The target is a peptidase M15C domain-containing protein.

Target sequence: MINTRDIAALHPIVAAKARAFLESCNAQGIELLVTSTYRDHDSQDALYAQGRSRPGKKVTNAKGGQSFHNWRVAFDVVPLRLGKPVWGTACEDRRLWLRIGAIGKAHGLDWAGDWTRFREYPHFQYTGGRSLADFQAGKGL

Starting nanobody, numbered sequentially like the target: QVQLVESGGGLVQAGGSLRLSCAASGSDSEIDIAGWYRQAPGKQRELVAAIILKGILNYADSVKGRFTLSRDNAKNTVYLQMNSLKPEDTAVYYCNVFFDLTYWGQGTQVTVSS

A model of the two together, with the target as the first chain:
Amino acid sequence: MINTRDIAALHPIVAAKARAFLESCNAQGIELLVTSTYRDHDSQDALYAQGRSRPGKKVTNAKGGQSFHNWRVAFDVVPLRLGKPVWGTACEDRRLWLRIGAIGKAHGLDWAGDWTRFREYPHFQYTGGRSLADFQAGKGL
Amino acid sequence: QVQLVESGGGLVQAGGSLRLSCAASGSDSEIDIAGWYRQAPGKQRELVAAIILKGILNYADSVKGRFTLSRDNAKNTVYLQMNSLKPEDTAVYYCNVFFDLTYWGQGTQVTVSS
């Protein structure tokens, strides 16, 4: 099972965008921690089982192959404040996340903070206009 | 009450040039992030060019060397100079600015005939 935080595990086009995004955030005084990049199908199935057949809180509705993380085109980040993750999304924390999202979009990334269903402030991706089904059929970037 | 006034779109022959403008008003804050996005028929909206407060510039690969993004901070205005236009540049172009929230322009049509 593979579940990594290595930017080099992303598709090269996405990795380049992710690196530029992180550098822009850093230049603006925003330190980001990359918390997830590539997850293989087995790792995704293990996450799916959490809060279903395994104990814990549900963290995904995607089985193996049903997440863009499984196709090397998505990654998650969290901002650090004084070395500690900012997981909150209210008040000033929301303003920080909105700014992070805006910077990511300025690098051509899709930001899940804009989603109306299953909104995920940490999640960024680049699919080149391809659907999940396209990736599943081997029609990737 | 932030207002964006977009201008500069139109019809042009391949190889021609256009200059888009986006003037932001109604905020006391300096533009933090600004850029241009485009959406061609049947395609997803995509980044064309963006600029961040410290002058960091990013261009889509398809427009590098042909398009130039600039801004006038005194006027809270962002410009996109589009040179060597190609038919594949045909799209609705949207200004996007971030102060403390994201604001979108209404879009301006750019049509490049072959």

All structures and effects on binding described here are computed predictions, not laboratory measurements.

The predicted grip of the F98M mutant on the target loosens. In the binder's CDR3, F98 rests against L98, R99 and A102 of a target helix. Methionine reaches the same residues, and the binder's Q44 gains a hydrogen bond to target T127, so the contacts alone do not explain the loss. A flexible chain may fill this site less well than a flat ring. The starting design remains the parent.

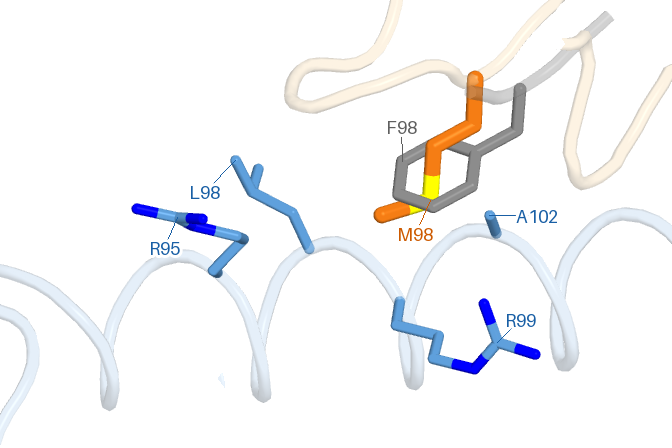
F98M beside target R95, L98, R99 and A102, with the old side chain gray, the new one orange and target residues blue. In every panel, a dashed line is a polar contact in that particular model; the text follows the consensus of the predictions, so the two can differ.

In this model, I52V leaves the binder no better or worse at binding. I52, in CDR2, packs against target Q28, whereas the shorter valine only grazes S24, Q28 and A106. The binder's neighboring L53 now packs against Q28, which may compensate. The change is not kept.

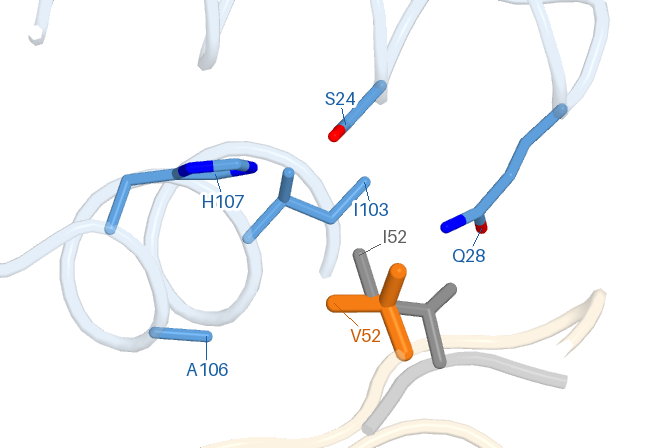
I52V with target S24, Q28, I103, A106 and H107.

When T102E is introduced, the complex is predicted to be tighter. The CDR3 threonine hardly reaches target K105, but the longer, negatively charged glutamate forms a salt bridge with it. This pairing apparently outweighs any repulsion from nearby target D114. The binder's I52 also gains packing against target A106 and H107. This mutant becomes the parent.

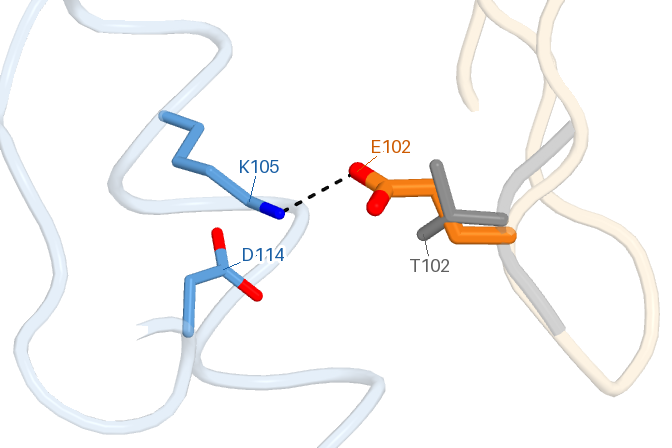
T102E with target K105 and D114.

On the computed evidence, I33L makes no real difference to binding. Isoleucine at this CDR1 position packs against target A102 and I103, and leucine covers these plus A106. Framework residues Y37 and L47 also gain contacts around target K105 and A106, yet more contacts bring no advantage. Either aliphatic shape seems adequate, and the parent keeps I33.

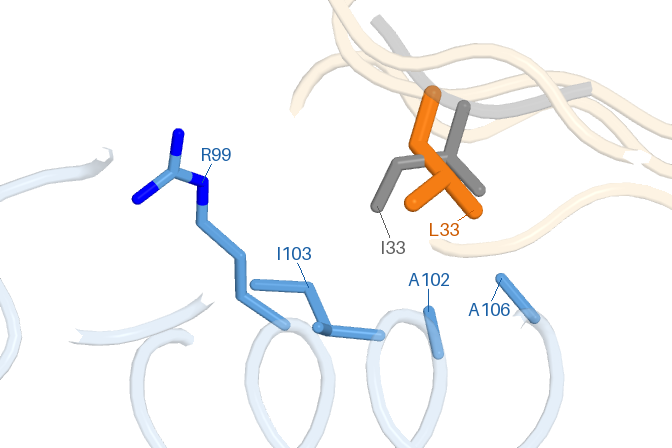
I33L with target R99, A102, I103 and A106.

Introduced into the parent, N58F/F98L produces a large loss in predicted binding. The model finds no reliable way to place this mutant on the target. Phenylalanine cannot supply the side-chain hydrogen bond that N58, in CDR2, makes to the backbone of target A106, and leucine removes the CDR3 ring from target L98, R99 and A102. Either or both could be responsible, and neither is kept.

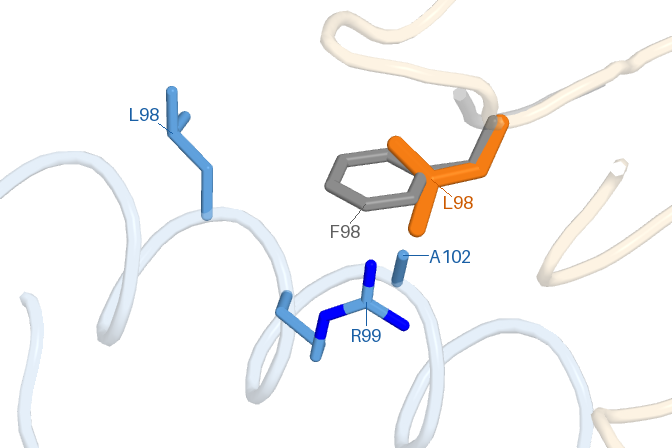
F98L, with the mutant laid onto the parent's pose, beside target L98, R99 and A102.

The result for L101I is that predicted binding is unaffected. L101, in CDR3, just brushes target R94 and L98, and isoleucine brushes only L98. Exchanging similar side chains at the edge of the interface probably alters little, and L101 stays.

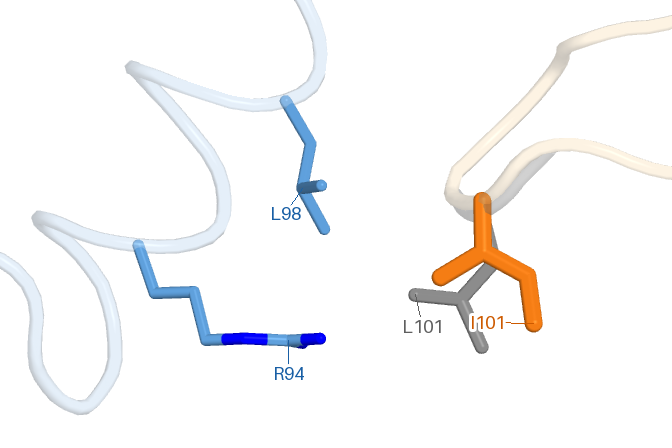
L101I with target R94 and L98.

The modelled grip of the F99I/L101W mutant loosens. In CDR3, F99 has only a glancing contact with target R99, and isoleucine has no lasting contact at all. Tryptophan packs against target R94 and L98 more fully than leucine does, and the binder's L47 gains contact with target A106. The added packing does not account for the decline, which cannot be assigned to either change alone. Both are dropped.

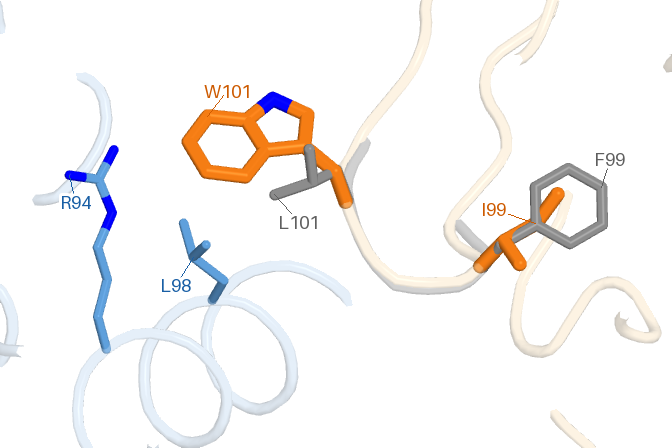
F99I/L101W with target R94 and L98.

In this model, G55N/F99D appears to leave the binder better at binding. Neither N55 in CDR2 nor D99 in CDR3 holds a steady contact with the target, so the effect is probably indirect. The binder's D100 gains a salt bridge to target R99, and its L47 packs against target A106. Extra negative charge may suit this arginine-rich stretch of the target, although the two changes are not separated. Both pass into the new parent.

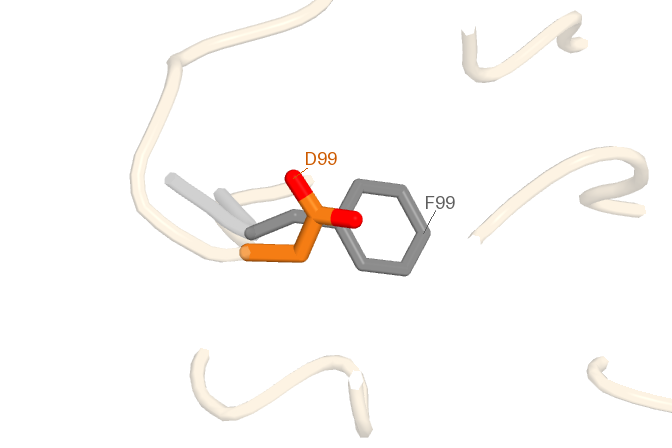
F99D, with no target residue close enough to be drawn.

When L53G is introduced, the computed complex is tighter. The CDR2 leucine packs against target Q28, which glycine scarcely touches. However, the binder's I52 gains packing against target Q28 and I103, and its N58 against H107. Removing the side chain may let the loop settle more closely against the target. Binder D100 loses its salt bridge to target R99 and in this design pairs with R95. The mutant becomes the parent.

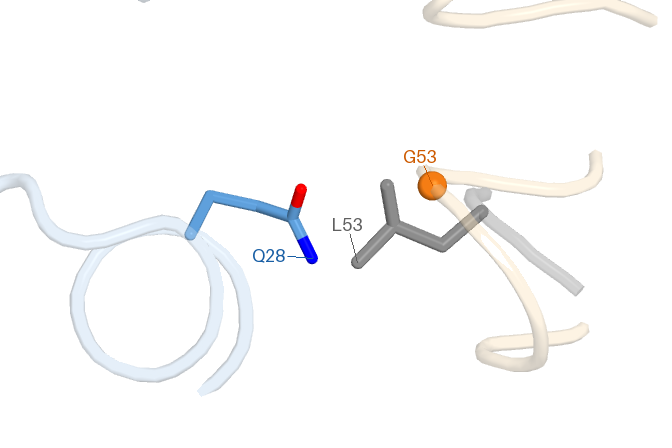
L53G with target Q28.

Judging by the prediction, I33W/A50W is a large loss for binding. No convincing complex emerges. In the parent, I33 lies against target A102 and I103, and A50, in CDR2, lies against A106. These close fits against a helix probably leave too little room for two tryptophans, though either might be disruptive alone. The parent is retained.

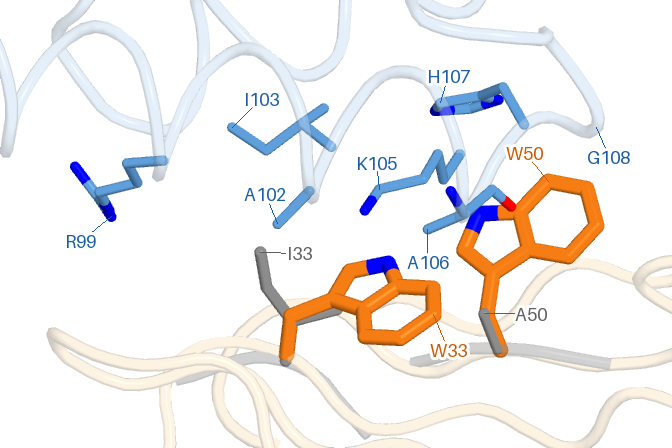
I33W/A50W, with the mutant laid onto the parent's pose, beside target A102, I103 and A106.

Introduced into the parent, N58W produces a steep loss in predicted binding. N58 hydrogen-bonds to the backbone of target A106 and packs against H107, whereas the tryptophan mutant has no dependable placement. Together with the earlier mutant containing N58F, this suggests that the site suits a compact polar group better than an aromatic ring. N58 stays.

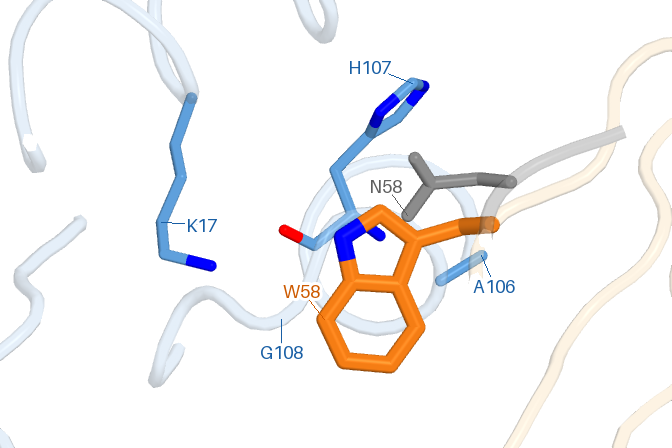
N58W with target K17, A106, H107 and G108.

The result for E102K is much poorer predicted binding. The salt bridge to target K105 disappears, and the new lysine makes no stable contact. The binder also shifts: its F98 moves from target L98 and R99 toward K105 and A106, and its D100 loses target R95. Repulsion between the lysines plausibly drives this displacement, supporting the charge-pairing explanation for T102E. The glutamate is retained.

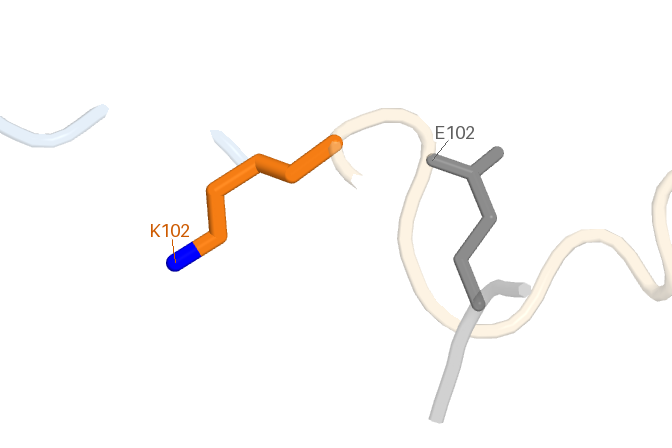
E102K, with the parent binder laid onto the mutant's pose and no target residue close enough to be drawn.

The predicted grip of the F98D mutant loosens sharply. The model cannot settle on a bound arrangement. Although target R99 offers a positive charge, the binder's phenylalanine also covers nonpolar L98 and A102. A short, charged aspartate probably cannot replace that packing and would be costly to bury. The change is discarded.

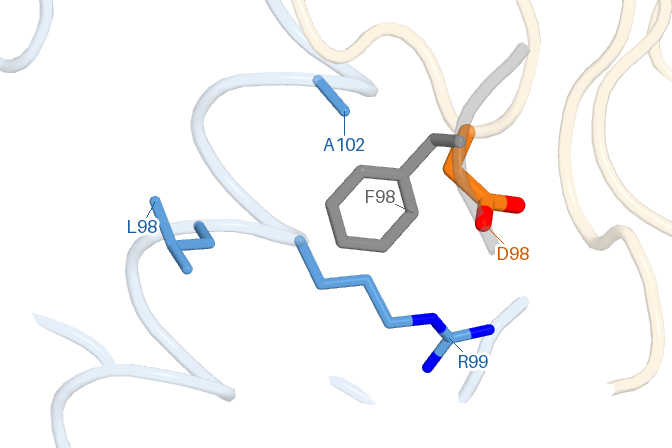
F98D, with the mutant laid onto the parent's pose, beside target L98, R99 and A102.

In this model, D100S leaves binding about where it was. The CDR3 aspartate forms a salt bridge with target R95, while serine merely skims target L98. This bridge therefore seems dispensable, perhaps because water competes well for these charges. With no gain from the change, D100 stays.

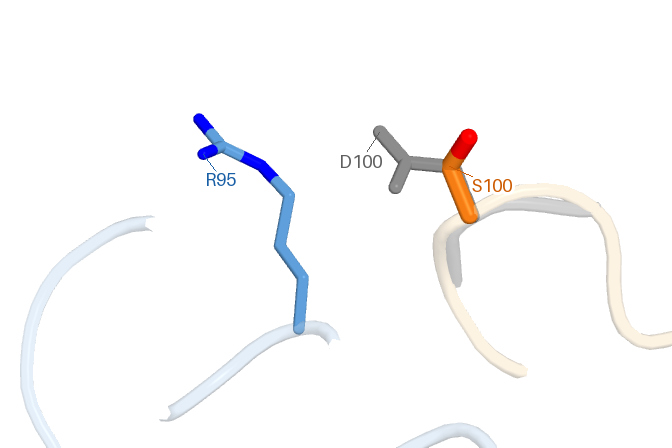
D100S with target R95.

When F98A is introduced, the modelled complex is far weaker. Alanine loses the ring's packing against target L98 and R99 and only just reaches A102. The binder's N58 also loses its packing against target H107. Since alanine adds neither charge nor bulk, the missing nonpolar surface is the likely cause, consistent with the milder loss from methionine. F98 is retained.

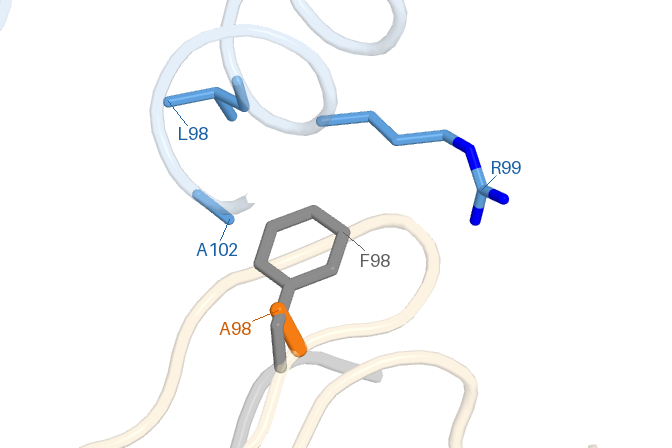
F98A with target L98, R99 and A102.

By this prediction, I52Y is a major loss for binding. In the current parent, I52 nestles among target Q28, I103, A106 and H107. Tyrosine keeps only Q28, and the binder's I56 loses its packing against target S24. Valine was tolerated in an earlier parent, so the long, rigid ring is probably too large for this recess. The change is not kept.

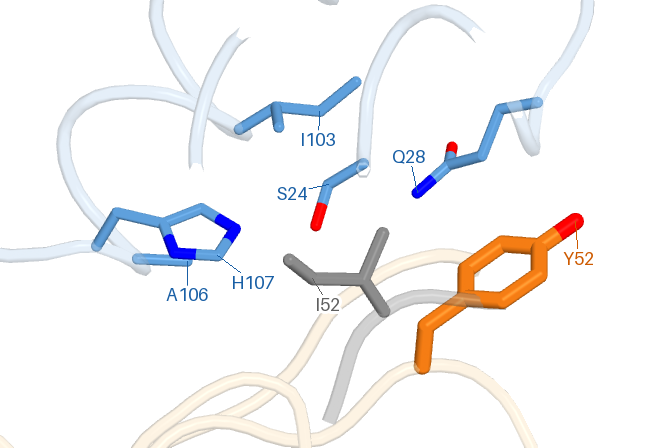
I52Y with target S24, Q28, I103, A106 and H107.

The best design overall is the parent carrying L53G/G55N/F99D/T102E. It is predicted to bind far better than the starting nanobody, and its interface is modelled with confidence.

Final sequence: QVQLVESGGGLVQAGGSLRLSCAASGSDSEIDIAGWYRQAPGKQRELVAAIIGKNILNYADSVKGRFTLSRDNAKNTVYLQMNSLKPEDTAVYYCNVFDDLEYWGQGTQVTVSS

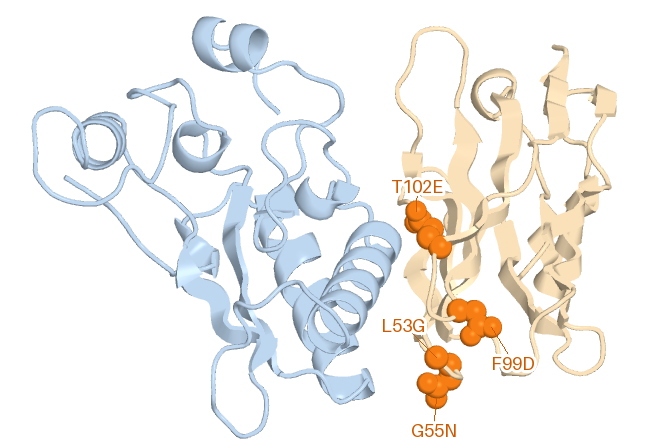
The whole final complex, with the target pale blue, the binder pale orange and side chains that differ from the start as orange spheres.

The predictions favor a binder that fits closely along the target helix running from R95 to H107. Binder position 98 does best with phenylalanine against target L98, R99 and A102. Positions 33 and 52 suit medium aliphatic side chains around target I103 and A106, and position 58 suits asparagine, bonded to the A106 backbone. The binder's Y37, L47 and A50 also meet this end of the helix, and its D32 pairs with target R99, although none of these is varied alone.

Around this core, the model favors glutamate at binder position 102 opposite target K105, glycine over leucine at 53, and N55 with D99 as a pair. It is indifferent to serine at 100 or isoleucine at 101. The changes to avoid are replacing the ring at binder position 98, placing aromatic bulk at 52 or 58, putting tryptophans at 33 and 50 together, and setting a positive charge at 102.